Our starting design is a 65-residue minibinder, and its target is a CpXC domain-containing protein from Chitinophaga.

Here is the target: MNVLEIDVDIICPACSRKALLSASCEITGYMFRPKKIIGKASCIHCGYSHPKLTVVNADFYYQFPVGDRMFYARNKENLRELLSFFKEGKKWDDELCFDFPATFYVHRDEIVKKIESLL

And here is the binder: QEIYDVEGKDVMLVDPNIPFRKSDGRIVDAYAGILKEKSNIYVVVFEKVNGKYELLKKAPFMFFQ

Co-folded model of the target and the binder:
Amino acid sequence: MNVLEIDVDIICPACSRKALLSASCEITGYMFRPKKIIGKASCIHCGYSHPKLTVVNADFYYQFPVGDRMFYARNKENLRELLSFFKEGKKWDDELCFDFPATFYVHRDEIVKKIESLL
Amino acid sequence: QEIYDVEGKDVMLVDPNIPFRKSDGRIVDAYAGILKEKSNIYVVVFEKVNGKYELLKKAPFMFFQ
Repeated sequence: MNVLEIDVDIICPACSRKALLSASCEITGYMFRPKKIIGKASCIHCGYSHPKLTVVNADFYYQFPVGDRMFYARNKENLRELLSFFKEGKKWDDELCFDFPATFYVHRDEIVKKIESLL
Repeated sequence: QEIYDVEGKDVMLVDPNIPFRKSDGRIVDAYAGILKEKSNIYVVVFEKVNGKYELLKKAPFMFFQ
């Protein structure tokens, strides 16, 4: 029963601009996979509000393709963390895929450029 | 919910038993957890060494799929 409170920038269901989800999610298992991401959604652009919206990764405002995978970030703070990590140049540990798939390490320069364009 | 003191930080335990390969090639039994510092969220791996919990790895948290 590991519950994590998070803020996620999402695509507003009403106007497609950036909305805020103040969510909680349960984290289980080796890959830290959430069971559900549910929270209060609010959009300052159009006034959309929902007290208990369930979202999936495809609803994240910050997402882009990398190789055959999708790269997701919760918000700009997460983008800054990811930028710092991928700029540092750490190598992939292929025995334990604990943090990121090999695809993201192979394409790190593209990821850095994409994140910089979003910040 | 179990909270561990890892090098002075509060870490929420997620998995108490993961294999982790160290830089010298040894595989140790380790713990996986979440470290939250204000708005920054990290996944961490740590082990118990001489009665203390020591950090082995730290990376930004990202949802897969």

Every structure we discuss, and the effect of every mutation, is computed rather than measured.

The binder lays its strands across a hydrophobic surface, with V14, A32, I34 and V43 gathered around target F32. Binder P60 rests against a helical patch that includes target L82 and F85, and the following loop, F61 to F64, spreads large side chains over the target. Each step mutates the best design so far, which we call the incumbent.

## Step 1: S39N and F63N

We begin with two loop mutations. Binder S39 only grazes the target, while F63 lies against target I6, C25, P34, I37, F60 and R74. With S39N and F63N, the binder's predicted hold is about the same, so the incumbent stays.

N39 remains peripheral, and N63 keeps only target P34 and F60. New contacts elsewhere, including a salt bridge from binder R21 to target D93, may offset the lost packing.

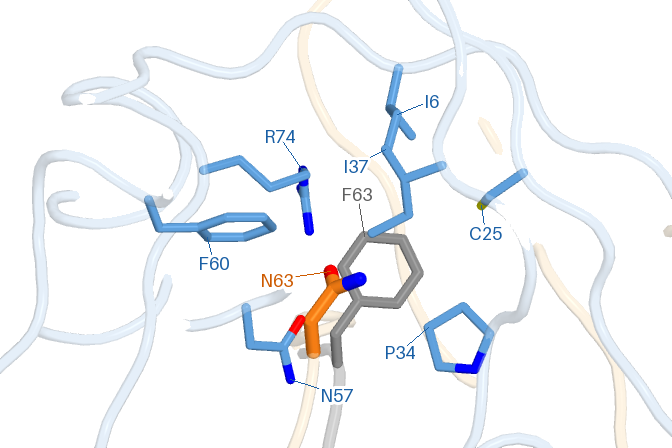
F63N among target I6, P34, I37 and F60, with the old side chain gray, the new one orange and target residues blue. Here and below, any dashes link polar atoms that lie close in one sampled model; the text follows the consensus of the predictions, so the two can differ.

## Step 2: I18R

Binder I18, on the third strand, touches target Y30. The modelled interface with I18R is likely about as good as the incumbent's, and we keep isoleucine.

Arginine hydrogen bonds to the backbone of target L96 and leans on F98, apparently trading one modest interaction for another.

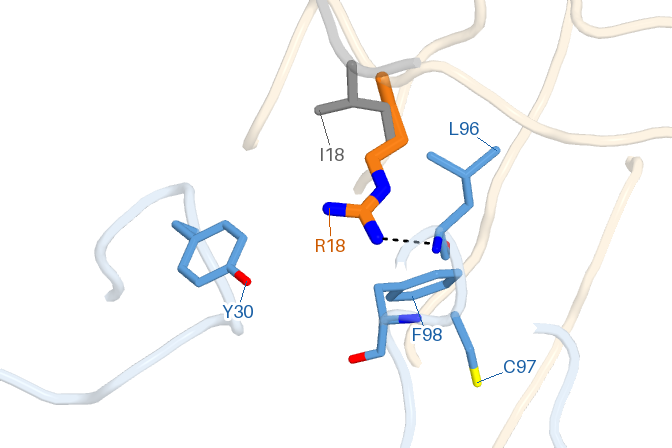
I18R beside target Y30, L96 and F98.

## Step 3: F63L and F64Y

Binder F63 occupies its largely hydrophobic pocket, and F64 touches target M31, D99, F100 and P101. Adding F63L and F64Y is expected to make binding tighter, and this becomes the incumbent.

Leucine keeps the same pocket partners and adds a backbone hydrogen bond to target N57. Tyrosine shifts onto target Y72 and hydrogen bonds to the backbone of M70. Either could help, and this step cannot separate them.

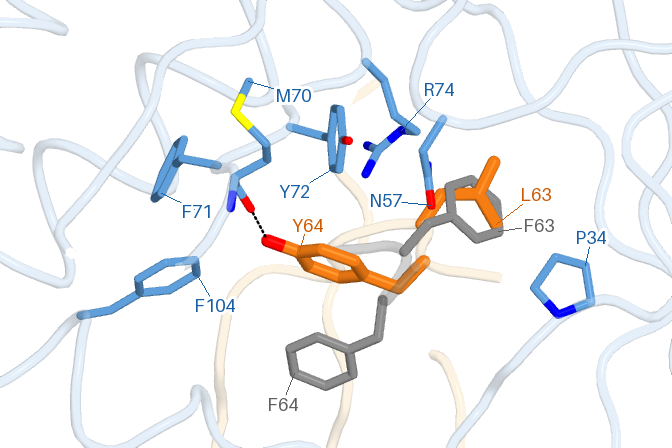
F63L and F64Y with target P34, N57, M70 and Y72.

## Step 4: I41D and Q65V

Binder I41, on the fifth strand, contacts target L4, I6 and R74, and its backbone bonds to E81. The binder's terminal Q65 touches target I37 and bonds through its backbone to N57. With I41D and Q65V, we have a far weaker predicted binder, and neither is kept.

Valine preserves those terminal contacts, but aspartate hardly reaches its neighbors. A charge beside hydrophobic side chains is the likelier culprit, though the mutations come together.

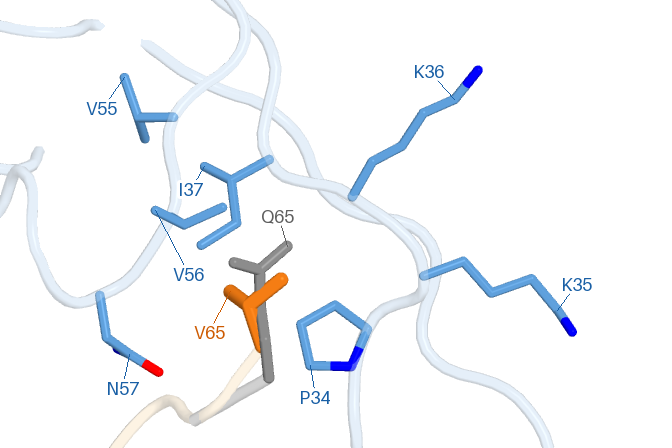
Q65V near target I37, V56 and N57.

## Step 5: K57Y

Binder K57, on the sixth strand, touches target L96 and forms a salt bridge with D99. K57Y is predicted to enhance affinity, and we carry it forward.

Tyrosine hydrogen bonds to target D99 and lies against F98, while binder I18, P19 and F20 gain contacts on the same target loop. The ring probably suits this partly hydrophobic surface while preserving a polar link.

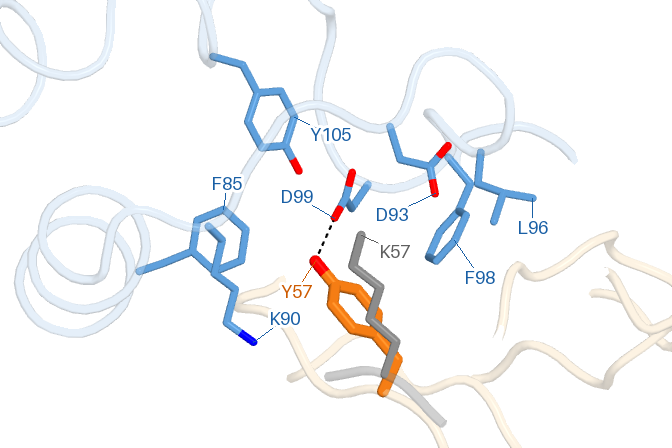
K57Y with target K90, L96, F98 and D99.

## Step 6: Y64F

Binder Y64 now rests against target Y72 and F104, and Y64F removes just its hydroxyl. Predicted binding is tentatively reduced, so tyrosine stays.

Phenylalanine makes only glancing contacts. The hydroxyl may help seat the ring, which suggests that tyrosine contributes to the gain in step 3.

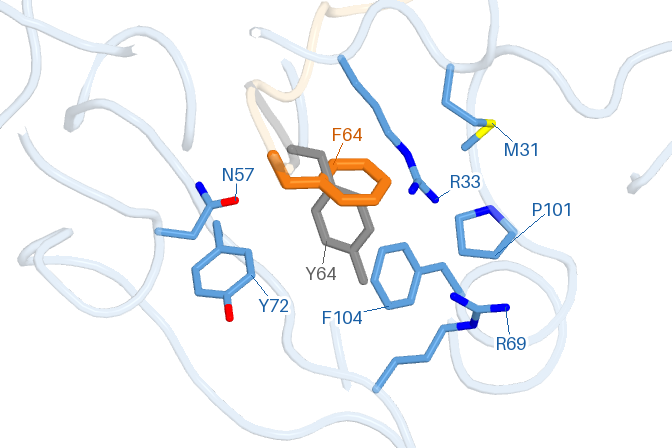
Y64F near target R33, N57, Y72 and F104.

## Step 7: V14Q

Binder V14, on the second strand, meets target I27, G29 and F32. With V14Q, the computed hold on the target is essentially unchanged, and we keep valine.

Glutamine still touches target F32 and adds a hydrogen bond to the I27 backbone. That bond may only repay the cost of taking an amide out of water.

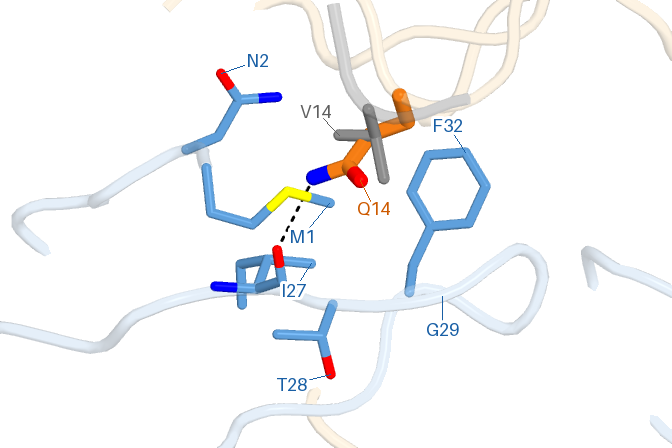
V14Q beside target I27, G29 and F32.

## Step 8: A32I

Binder A32, on the fourth strand, sits against target F32. The predicted interface with A32I is likely worse than the incumbent's, so alanine remains.

Isoleucine reaches target F98 as well, but binder I34 loses target I27, and binder F61 loses target I6. The branched side chain may be nudging its neighbors out of place.

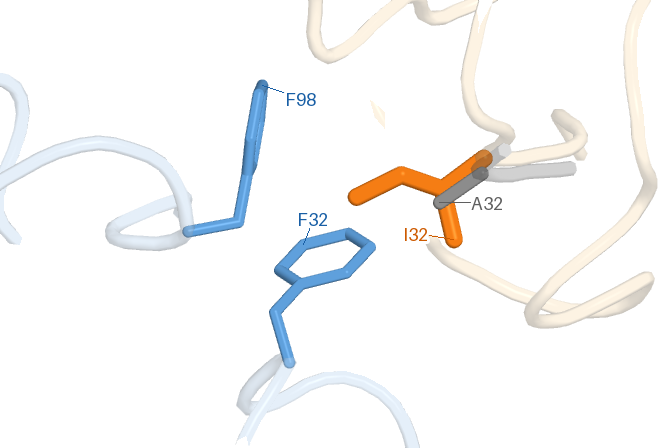
A32I with target F32 and F98.

## Step 9: A59M

Binder A59, on the sixth strand, touches only target F85. Adding A59M should, by prediction, make binding tighter, and it joins the incumbent.

Methionine keeps target F85 and extends to F98, D99 and F100. Some other contacts with target L96 and F98 disappear, but a flexible chain filling space among aromatic rings plausibly outweighs them.

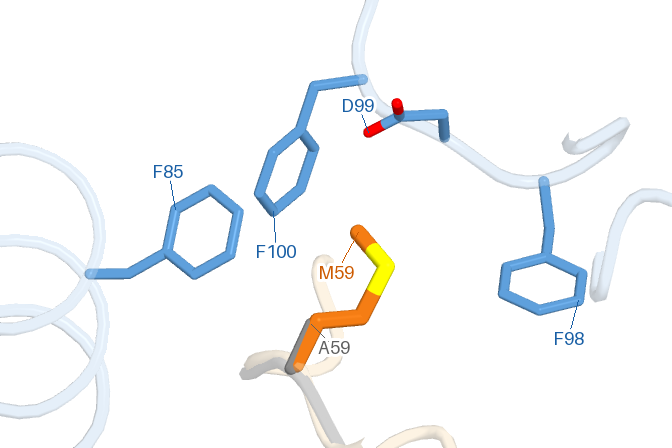
A59M among target F85, F98, D99 and F100.

## Step 10: I41L

We return to binder I41, against target L4, I6 and R74, and move its branch point. The I41L binder is a weaker predicted hit, and we set it aside.

Leucine loses target L4 and the backbone hydrogen bond to E81. Since it is similarly hydrophobic, shape seems to matter here.

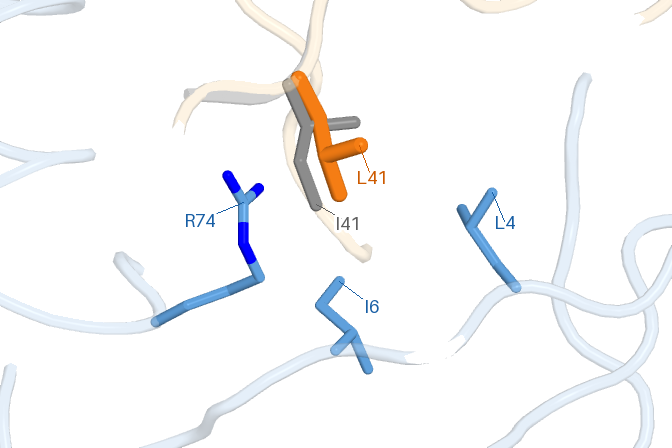
I41L beside target L4, I6 and R74.

## Step 11: I18M

In the incumbent, binder I18 lies against target F98. I18M is computed to reduce affinity, so isoleucine stays.

Methionine touches both target Y30 and F98, while contacts elsewhere come and go. They do not clearly explain the decline, especially as arginine is tolerated here in the starting design.

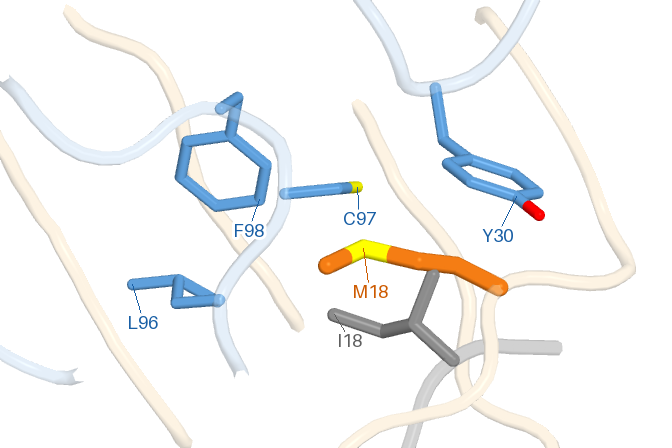
I18M near target Y30, L96 and F98.

## Step 12: Y64I

Binder Y64 leans on target Y72. After Y64I, modelled binding appears reduced, and the incumbent stands.

Isoleucine contacts target P101 instead, and binder V14 and A32 lose target F32. Neither isoleucine nor phenylalanine stays seated on target Y72, so this position may need ring and hydroxyl together.

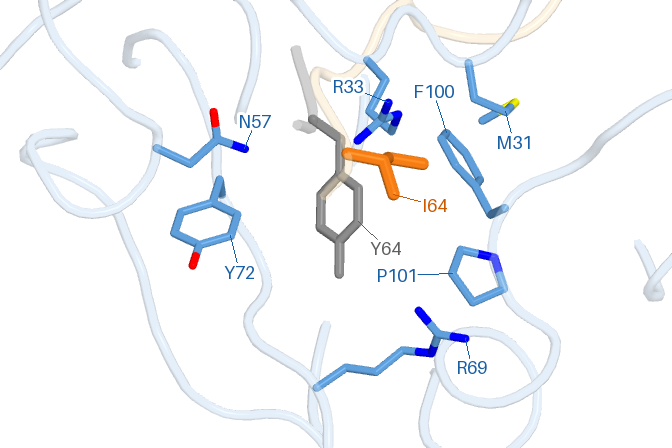
Y64I with target Y72, F100 and P101.

## Step 13: Y42I and F61L

Binder Y42, on the fifth strand, touches target E81. Binder F61 contacts target L4, I6 and I27, with backbone hydrogen bonds to R74 and N78. With Y42I and F61L, the predicted hold loosens greatly, and we keep neither.

I42 scarcely reaches target E81, and L61 moves to target F32, giving up the old packing and both bonds. The loop may have lost an anchor, though we cannot assign the damage to one mutation.

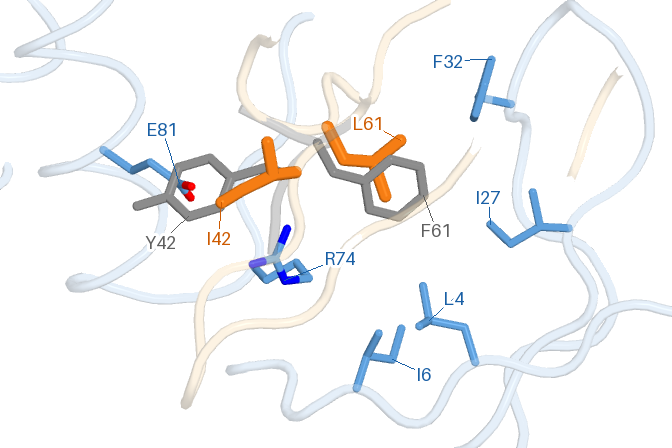
F61L and Y42I with target L4, I6, I27, F32 and E81.

## Step 14: M12Y

Binder M12, on the second strand, lies along target N2. The computed interface with M12Y is likely worse, so methionine stays.

Tyrosine only brushes target N2, and binder Q1 loses its hydrogen bond to the target V3 backbone. A rigid ring may fit this edge less easily.

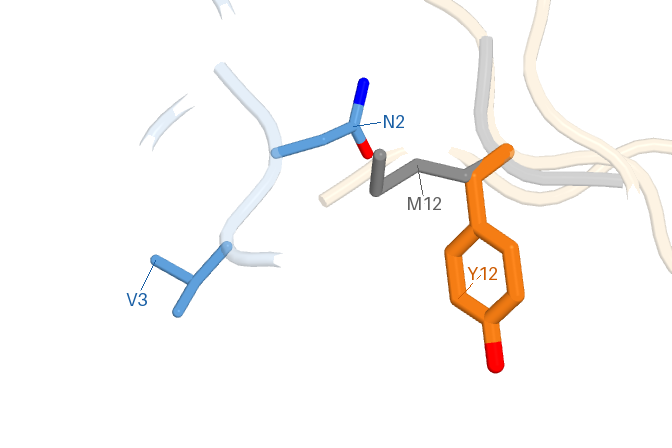
M12Y beside target N2 and V3.

## Step 15: S39E

Binder S39 now touches target E77. Adding S39E is expected to make little difference to binding, and serine remains.

Glutamate keeps that contact despite bringing like charges together. Perhaps water around this loop softens the repulsion.

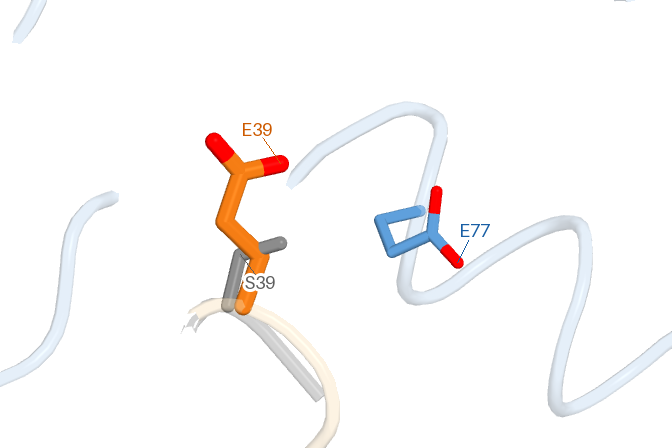
S39E next to target E77.

## Step 16: L63N

Binder L63 nestles among target I6, P34, I37, F60 and R74. L63N gives a weaker predicted binder than the incumbent, so we keep leucine.

Asparagine hydrogen bonds to target N57 and, backbone to backbone, to Y72, but leaves I6, I37 and R74. Those bonds apparently cannot replace leucine's fit. In step 1, asparagine comes with a second mutation and is compared with phenylalanine, which may itself fit less well.

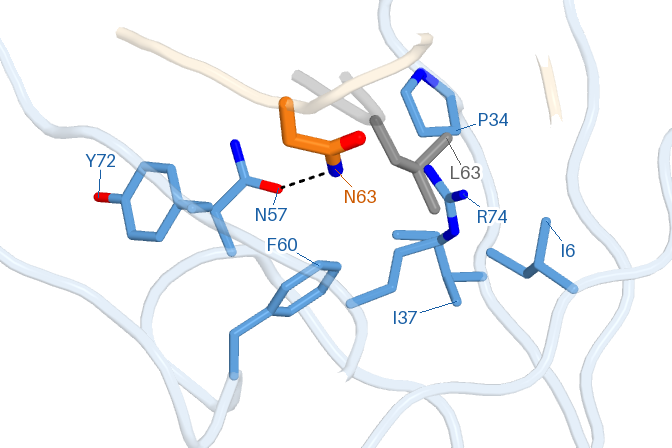
L63N among target I6, P34, I37, N57 and Y72.

## Step 17: I41T

Binder I41 spans target L4, I6 and R74, and threonine offers the same branching in a smaller, more polar form. I41T is predicted to lower affinity and is not kept.

Threonine retains target L4 and I6 but loses R74 and the backbone bond to E81. Taken with leucine and aspartate, this suggests that isoleucine's size, shape and hydrophobicity work together.

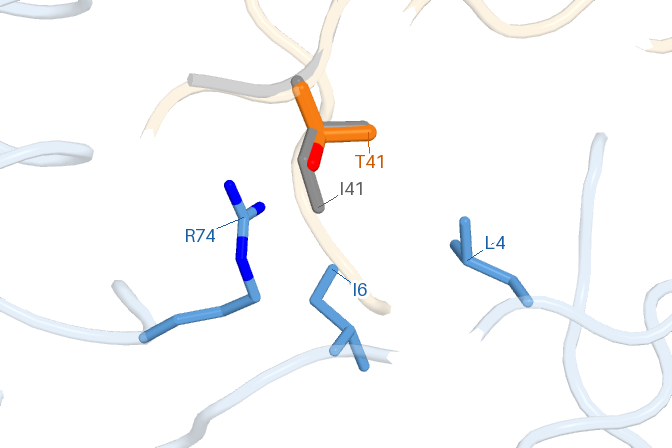
I41T with target L4, I6 and R74.

## What this target wants

The best design carries K57Y, A59M, F63L and F64Y. Its interface is confidently modelled, and its predicted binding is far better than at the start.

Here is its sequence: QEIYDVEGKDVMLVDPNIPFRKSDGRIVDAYAGILKEKSNIYVVVFEKVNGKYELLYKMPFMLYQ

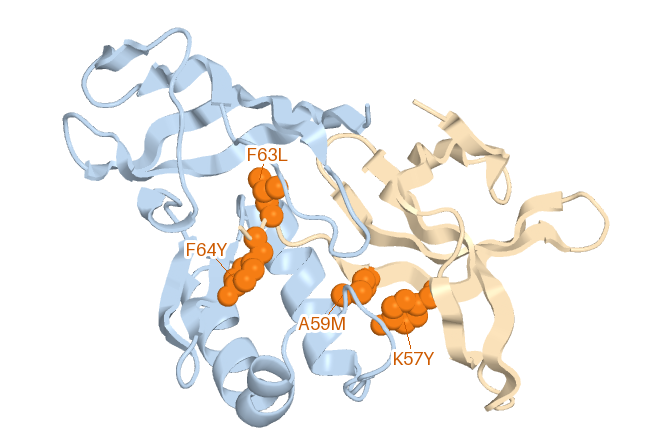
The whole final complex, with the target pale blue, the binder pale orange and the side chains that differ from the start as orange spheres.

The predictions favor a hydrophobic strand face over target F32 and F98, with a closely fitted segment from binder position 57 onward. They favor tyrosine at 57, which ends up against target K90 and L96, and a long, flexible methionine at 59 among the target's phenylalanines. Binder P60, F61 and M62 carry the middle of this segment, although none is tested alone. Beyond them, the preference is for leucine at 63 in the hydrophobic pocket and tyrosine at 64 against target Y72.

Elsewhere on the binder, the predictions favor isoleucine at 41, a small residue at 32 and methionine over tyrosine at 12. Positions 14 and 39 tolerate the polar replacements tried, without gain. The changes to avoid are polar side chains in place of I41 or L63, branched bulk at 32, methionine at 18, and removing the rings at 42 and 61 together. Even a conservative swap can weaken predicted binding when the existing side chain already fits.